User: I want to work through a minibinder design, one variant at a time. These are the two chains.
Target, a polyketide cyclase / dehydrase and lipid transport protein from Bacteria (possibly one domain of it): MGHIKYASDVGAPVEVAFTYTDNHLFVPDWMFGVSAFEPTGETEQGLGARYATTVRLAVWQTRLSCEITEYRRNAVIGYTLRGRLSGTLTLRFDPLGYGRSVLTSEADYSAPRGLFGRMCAGLVESAVRRALRRTESRLRREIEEFHGTDLVGRIA
Starting binder, 92 residues: EKYYFYLQIVVLNEEVSEEDIEELVRLAKEAKEKLKKAKSEEEAEKIVRELREEIRRRLPHLEVLIMYKFEPSPKLPDRAVVTVNGKTITVN

Here is the predicted structure of the unmutated complex.
């Protein structure tokens, strides 16, 4: 139903950007509207890892199941969301050189169904677009701060 | 108020000897034991800073990323891990 894509430069190498993004304990710090991101199976990371998450969009809040359905180290993490809101969120990491990388965020989503869902479709699209823009901004900030303070063994 | 922690040391080097991994795990264990006793965010920050200094001193050829949380949230697992080439070793 809906599709949103952003790309931006990140002031950190792809390895650092991916490593920060790949840790579920830190997801609520950067994924806007997410208040829980807890593993539900034995696999906590990588392809097939599943999570219970709580997502708030505007005035609406729901629990979703989330699974990593695309995963390549230092390159891509793809989440598939299932529940009252369904879709995908894919984060791609590409090297840019000079200690920088490109983060590409791509979301596909379906709106809530029914008469109420149709009446609010524009509000839902605006809320998702805002959440993704804020997510990208927060993630970039967190990665850059993390790169500047927590990397050991590299001469800057 | 009771604090919980998570500590992860990610080795970015493509090749790492077993000897270096064992030393890194030992350093992580020392930090883990200190974090279990820490009672403030300032203590946790000092422990992690000292860990960075020890890694830089003992293992200067390694490039590592240190991720940690220290919060009064029982959702944190009180766990330290070392990750090498995508494989995670739990520090006991």
């Amino acid at each position: 139903m809906g599709h949103i894509k952003y790309a931006s430069d990140v002031g950190a190498p792809v390895e650092v950007a991916f490593t920060y993004t790949d840790n579920h304990l830190f997801v609520p710090d950067w994924m806007f509207g997410v208040s829980a991101f807890e593993p539900t199976g034995e696999t906590e990371q990588g392809l097939g890892a599943r999570y219970a998450t709580t997502v708030r969009l505007a005035v609406w809040q729901t629990r979703l199941s989330c699974e990593i359905t695309e995963y390549r180290r230092n390159a891509v993490i793809g989440y598939t969301l299932r529940g009252r809101l369904s879709g995908t969120l894919t984060l791609r990491f590409d090297p840019l050189g000079y200690g920088r990388s490109v983060l590409t965020s791509e979301a596909d989503y379906s709106a809530p169904r029914g008469l109420f869902g149709r009446m609010c479709a524009g509000l839902v699209e605006s809320a998702v677009r805002r959440a993704l823009r804020r997510t990208e901004s927060r993630l970039r900030r967190e990665i850059e701060e993390f790169h500047g303070t927590d990397l050991v063994g590299r001469i800057a | 108020e009771k604090y919980y922690f998570y500590l992860q040391i990610v080795v970015l080097n493509e090749e790492v000897s077993e000897e270096d991994i064992e030393e890194l795990v030992r350093l992580a264990k020392e930090a883990k034991e200190k974090l279990k006793k820490a009672k403030s965010e300032e203590e946790a920050e000092k422990i992690v800073r000292e860990l960075r200094e020890e890694i830089r001193r003992r293992l200067p050829h390694l490039e590592v990323l240190i991720m940690y949380k220290f919060e009064p949230s029982p959702k944190l697992p009180d766990r330290a891990v070392v990750t090498v080439n995508g494989k995670t070793i739990t520090v006991n």
Where does the binder sit?

Reply: It covers a patch of the target made of helix residues such as V16, T19, L25, F26 and F146, plus a strand running from L151 to I155. The binder's strand 2 lies beside that strand: V64 and I66 pair with V152 and D150 through their backbones, while L65 and M67 pack on the helices. In helix 2, R52 forms a salt bridge with D150. All structures and effects discussed here come from computer prediction, not measurement, and real binding could differ.

User: Take L62V/L65A first. Should it be considered a gain-of-binding variant?

Reply: L62, in a loop, only grazes V152 and G153. L65, in strand 2, packs on V16, T19, F146 and L151. The verdict is no: binding is predicted to be neutral, and the starting design remains the parent. V62 has no lasting contact and A65 keeps only F146, but the binder's Y6 gains a hydrogen bond to N23 and packing on F26, which may offset the loss.

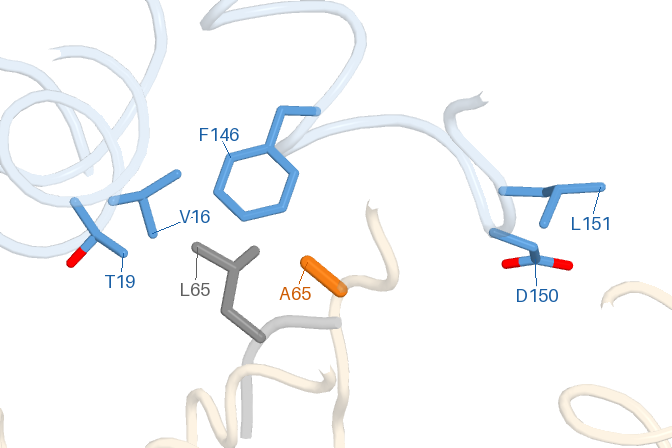
Close-up of L65A near V16, T19, F146, D150 and L151 of the target, with the old side chain in gray, the new one in orange and the target in blue. Each close-up shows one of several predicted models, with close polar atoms joined by dashes; the text counts only contacts that most of the models share.

User: Next, Y6R/Q8M in strand 1. Is this variant better, worse or the same as the parent for binding the target?

Reply: Y6 packs on L25, and Q8 hydrogen-bonds to N23. The variant is predicted to be worse, so the parent stays. R6 reaches L25 and F26 and forms a salt bridge with D29, while M8 packs on Y20, N23, F26 and F146. However, the pose shifts and K69 loses its own salt bridge with D29. Possibly the new arginine merely replaces one positive partner of D29 with another.

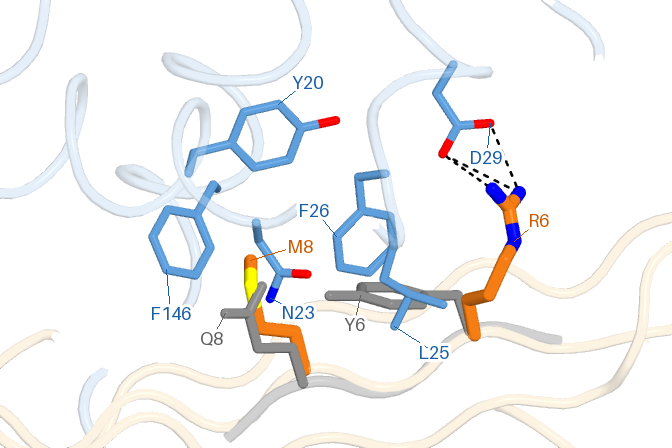
Close-up of Y6R and Q8M near Y20, N23, L25, F26, D29 and F146, with the old binder laid onto the new pose.

User: Would F70W/K75R leave the binder binding the target any differently from the parent?

Reply: F70, in strand 2, has no steady target contact. K75, in a loop, forms a salt bridge with E38. The prediction is yes, more strongly, and this variant becomes the new parent. Still, the contacts hardly explain it: W70 also lacks a steady contact, R75 packs on E38, and K69 loses a hydrogen bond to the backbone of L25. Arginine keeps the positive charge facing E38, but neither replacement is tested alone.

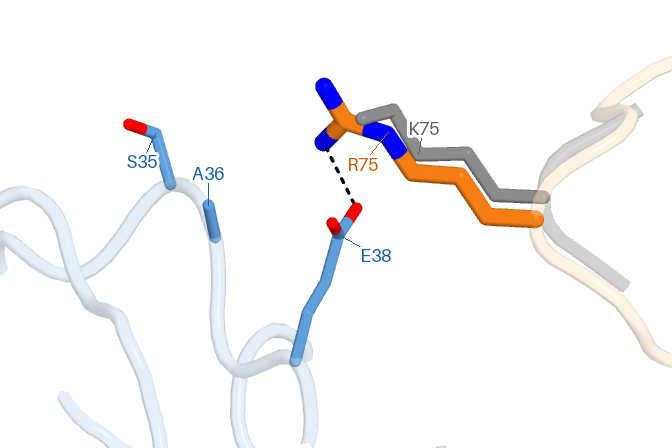
Close-up of K75R near S35, A36 and E38.

User: Does L12F give this binder better affinity for the target than the parent has?

Reply: L12 is a loop residue that only brushes E15 and L151. The answer is no, about equal affinity is predicted, and the parent is kept. F12 does pack on E15, V16, T19 and I155, as a larger aromatic side chain might. But L65 gives up V16 and T19 at the same time, so the variant may be trading contacts rather than adding them.

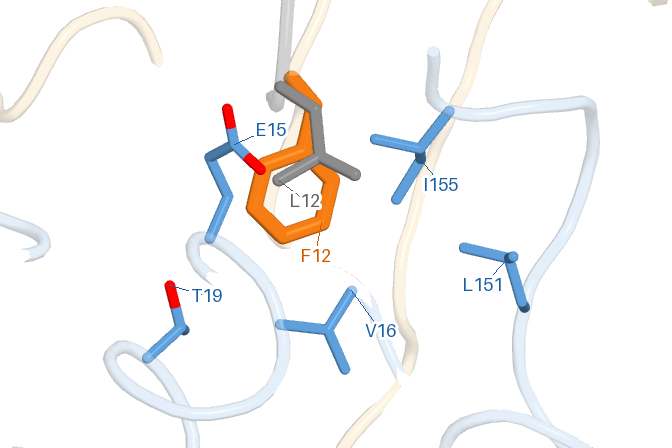
Close-up of L12F near E15, V16, T19, L151 and I155.

User: Evaluate the effect of K69H/R79Y on the affinity of the binder for the target.

Reply: K69, in strand 2, packs on F26 and forms a salt bridge with D29. R79, in strand 3, forms one with E44. Affinity is predicted to decrease, and the parent stands. H69 packs on L25, F26 and R154, but Y79 finds no steady contact. The pose shifts, and R52 loses its salt bridge with D150. Giving up charged pairs with D29 and E44 may be costly, though the two replacements can't be separated.

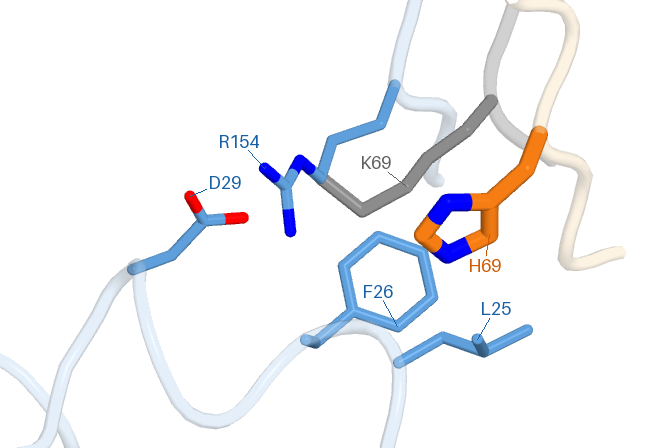
Close-up of K69H near L25, F26, D29 and R154.

User: What about K69V alone? Should that be considered a gain-of-binding variant?

Reply: Here too the starting point is a lysine that packs on F26 and pairs with D29. Yes, it is predicted to gain binding, and by a large margin, so V69 is carried forward. It packs on L25, F26 and R154, the same residues H69 reaches. The pose shifts again: E41 and E45 now pack on I155 and V48 on L151, while R52 gives up D150. A nonpolar side chain probably suits L25 and F26 better than a charged or polar one.

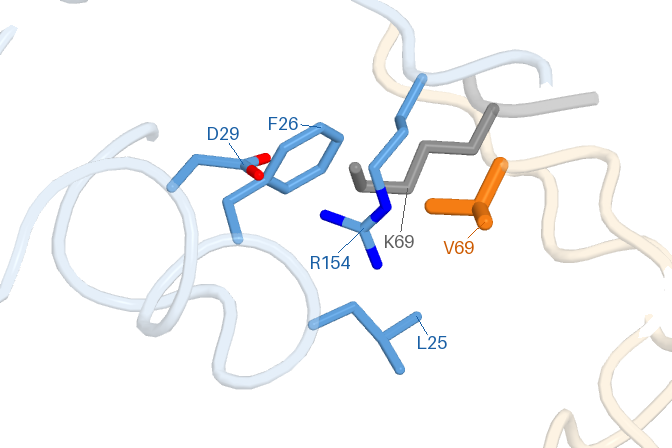
Close-up of K69V near L25, F26, D29 and R154.

User: Is the V48H variant better, worse or the same as this new parent?

Reply: V48, in helix 2, packs on L151. The variant is predicted to be far worse, and the parent is unchanged. H48 barely meets D150, the pose shifts, and E41 and E45 lose I155. The likely reason is polarity: histidine is a poorer match than valine for a leucine.

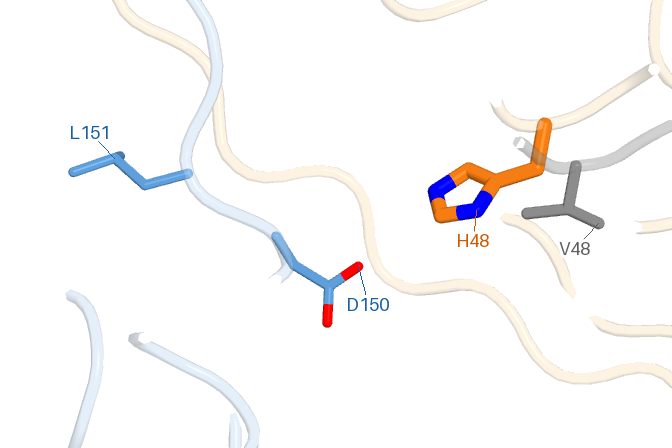
Close-up of V48H near D150 and L151.

User: Would E41N/Y68L leave the binder binding any differently from the parent?

Reply: E41, in helix 2, packs on I155. Y68, in strand 2, packs on L151, V152, G153 and I155, and its backbone pairs with V152 and R154. Yes, much more weakly, according to the prediction, so the parent remains. The model no longer places the binder with confidence, which leaves no new contacts to interpret. Losing the tyrosine's broad aromatic side chain is a plausible cause, but E41N may contribute.

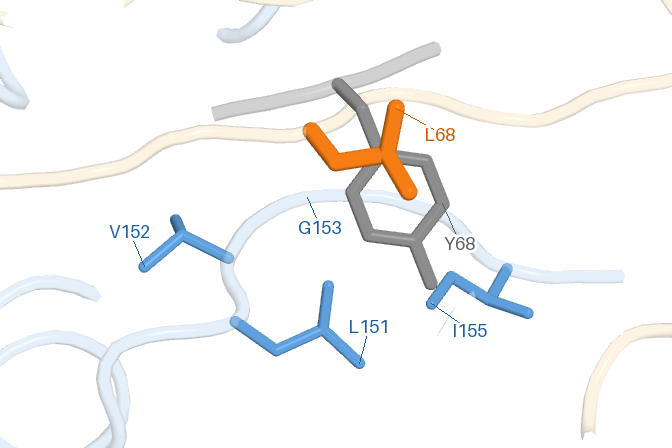
Close-up of Y68L near L151, V152, G153 and I155.

User: Does V10S/Y68K give better affinity than the parent has?

Reply: V10, in strand 1, packs on T19, and Y68 has the wide contact just described. No, much poorer affinity is predicted, and the parent holds. S10 hardly touches T19, K68 has no steady contact, and the shifted pose costs E41, E45 and V48 their packing. A charged, flexible lysine seems a poor stand-in for tyrosine against this largely nonpolar strand, although V10S changes too.

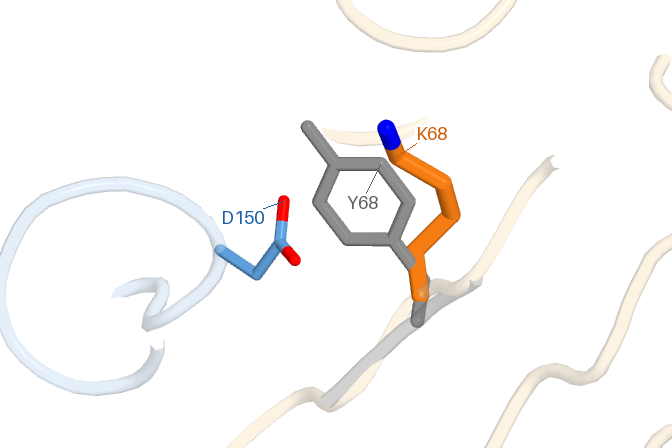
Close-up of Y68K near D150, with the old binder laid onto the new pose.

User: Evaluate the effect of Y68F/E71Q, which keeps an aromatic ring at 68.

Reply: Besides Y68, this alters E71, also in strand 2, which packs on R154 and A156 and forms a salt bridge with R154. Affinity is predicted to decrease sharply, and the parent stays. F68 keeps the backbone pairing but not the side-chain packing, and Q71 barely touches R154 and A156. Neutral glutamine can't form the salt bridge, which may matter, but the pair doesn't show which loss weighs more.

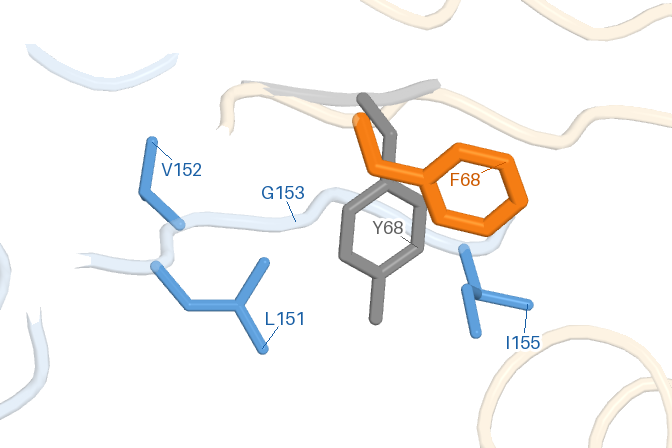
Close-up of Y68F near L151, V152, G153 and I155.

User: Should L12F/L65K be considered a gain-of-binding variant?

Reply: In this parent, L12 just grazes E15, V16 and T19, and L65 packs on V16, T19, F146 and D150. Yes, it is predicted to gain binding, and it becomes the parent. F12 packs firmly on E15, V16 and T19. K65 keeps V16, F146 and D150, adds a salt bridge with D150, and hydrogen-bonds to the backbone of H147. Lysine's positive charge near D150 is a likely help, since L12F alone was neutral in an earlier parent, but L65K is never isolated.

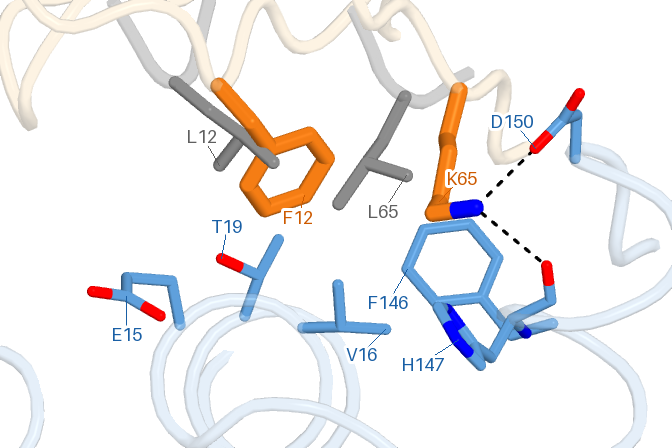
Close-up of L12F and L65K near E15, V16, T19, F146, H147 and D150.

User: Is F12L/M67R better, worse or the same as that parent?

Reply: F12 has the packing just gained. M67, in strand 2, packs on Y20, N23, F26, F146 and V152. The prediction is far worse, so the parent is kept. Again the model settles on no reliable pose. Arginine's charge probably fits badly among those aromatic residues, though the return to L12 is mixed in.

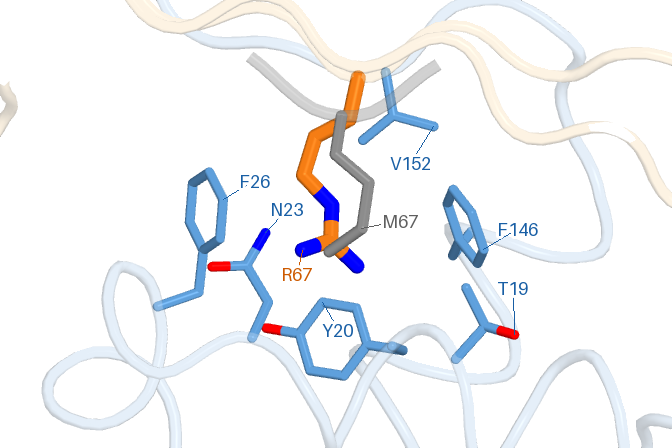
Close-up of M67R near T19, Y20, N23, F26, F146 and V152.

User: Would R56A/K65L leave the binder binding any differently from the parent?

Reply: R56, in helix 2, forms a salt bridge with D150 and hydrogen-bonds to the backbone of T149. K65 also pairs with D150. Yes, far more weakly, by prediction, and the parent stays. A56 has no steady contact, and L65 keeps only V16 and F146. R52 does pick up a salt bridge with D150, but that apparently doesn't make up for removing two positive charges beside it.

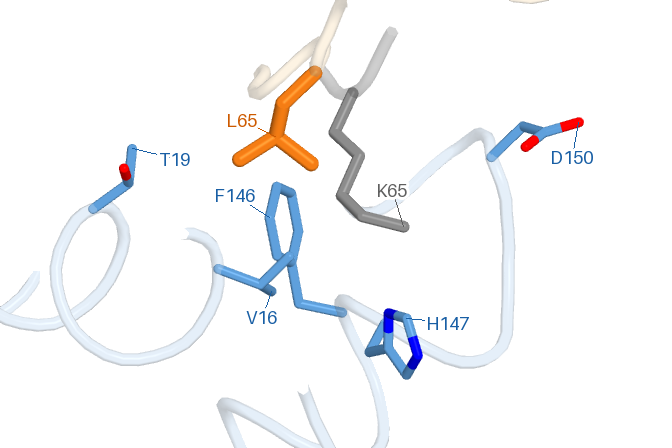
Close-up of K65L near V16, T19, F146, H147 and D150.

User: Does R49K give better affinity than the parent has?

Reply: R49, in helix 2, only skims L151. No, about equal affinity is predicted, and the parent is retained. K49 packs a little more closely on L151. The replacement preserves the charge at a marginal contact, so a small effect is reasonable.

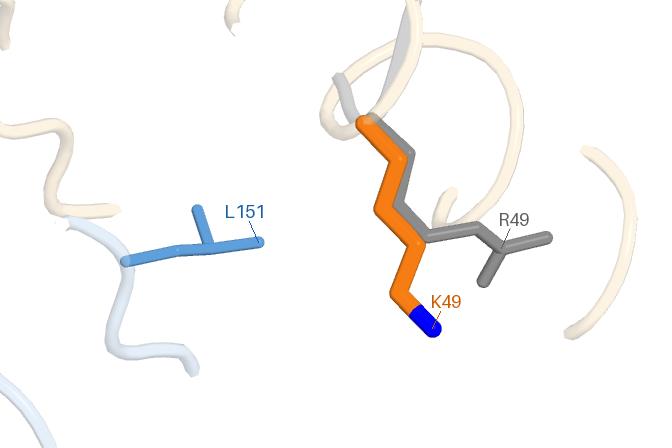
Close-up of R49K near L151.

User: Evaluate the effect of Y68H/G86D.

Reply: Y68 still packs on L151, V152, G153 and I155, with its backbone paired to V152 and R154. G86, in a loop, scarcely touches R73. No discernible effect on affinity is predicted, and the parent stays. H68 keeps the backbone pairing and most of the packing, on L151, G153 and I155. D86 packs on R73, its opposite in charge. Histidine, also aromatic, may be tolerated because it holds those contacts, unless D86 is masking a cost.

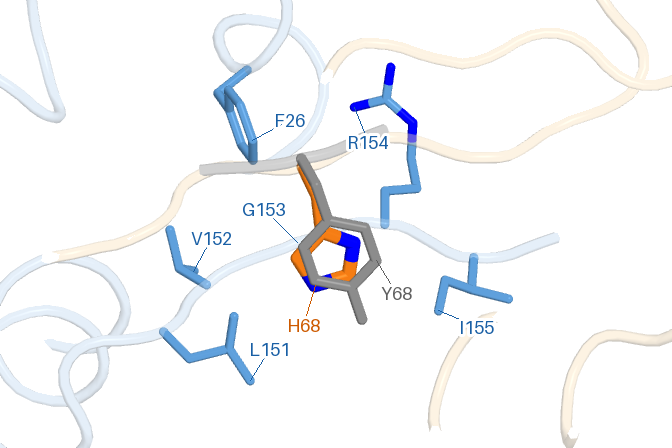
Close-up of Y68H near F26, L151, V152, G153, R154 and I155.

User: Should F12K/R56E be considered a gain-of-binding variant?

Reply: F12 packs on E15, V16 and T19, while R56 has its salt bridge with D150 and its hydrogen bond to the backbone of T149. No, it is predicted to lose binding, by a large margin, and the parent stands. K12 keeps only a hydrogen bond to T19, and E56 has no steady contact. A negative charge at 56 can't pair with D150 and would tend to be repelled by it, though the loss of the aromatic ring at 12 may count as well.

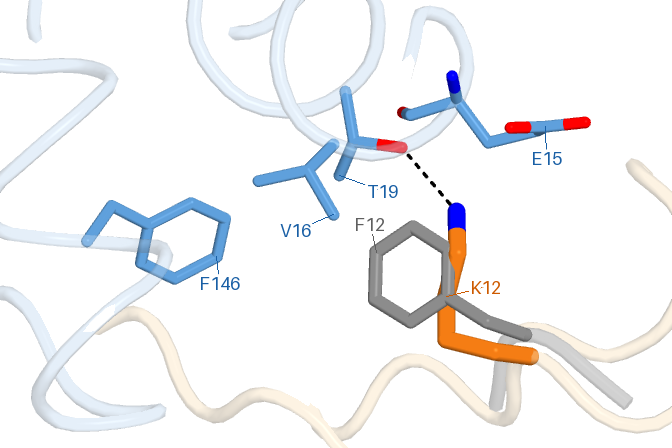
Close-up of F12K near E15, V16, T19 and F146.

User: Is I66F/E71M better, worse or the same as the parent?

Reply: I66, in strand 2, packs on L151 and pairs through its backbone with D150 and V152. E71 forms a salt bridge with R154 and packs on A156. The variant is predicted to be about the same, so the parent is unchanged. F66 keeps every I66 contact, and M71 packs on R154, I155 and A156. That nonpolar packing may compensate for the lost salt bridge.

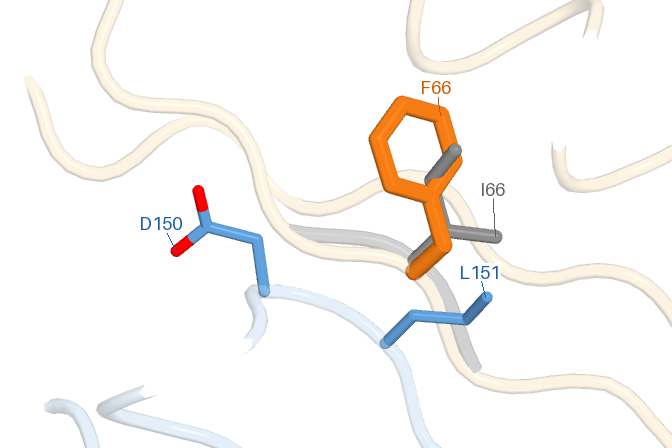
Close-up of I66F near D150 and L151.

User: Which design stands as the overall best, then?

Reply: It is the parent carrying F70W/K75R, K69V and L12F/L65K, predicted to bind far better than the starting design, with a confidently modelled interface.
Best binder: EKYYFYLQIVVFNEEVSEEDIEELVRLAKEAKEKLKKAKSEEEAEKIVRELREEIRRRLPHLEVKIMYVWEPSPRLPDRAVVTVNGKTITVN

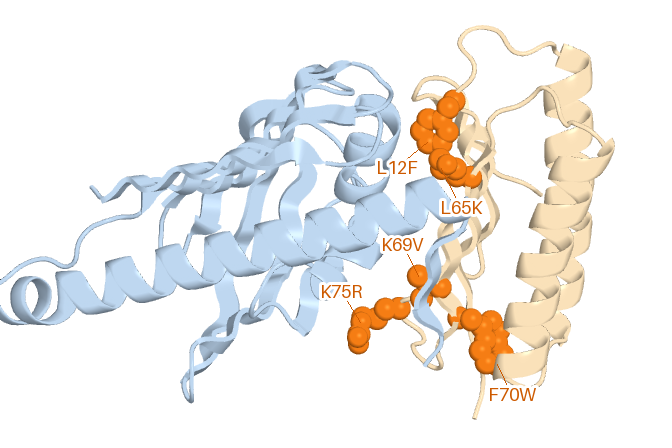
The whole final complex, with the target in pale blue, the binder in pale orange and the side chains that differ from the start as orange spheres.

User: What does this target want from a binder?

Reply: The predictions favor a strand 2 that pairs along D150 to A156 while its side chains serve two surfaces. Toward the helices, position 69 wants a nonpolar residue: valine alone brings a large gain over lysine. M67 sits among Y20, F26 and F146, where a charge looks unwise. At 68, tyrosine packs well along L151 to I155. Leucine, lysine and phenylalanine all coincide with large losses, histidine with none, but each arrives with a second replacement.

In helix 2, V48 should stay nonpolar against L151, the clearest single loss here. Around D150, positive side chains are favored at 65 and 56, and a negative one at 56 is best avoided, although those tests are paired too. Phenylalanine at 12 offers broad packing on V16 and T19, but alone it is neutral in an earlier parent.

At the edges, arginine at 75 faces E38 and arginine at 79 pairs with E44. At 71, glutamate pairs with R154, and methionine seems acceptable where it packs. The general advice is to match nonpolar side chains to L25, F26 and L151, to place positive charge by D150, and to be wary of replacements that leave a strand 2 side chain without a partner.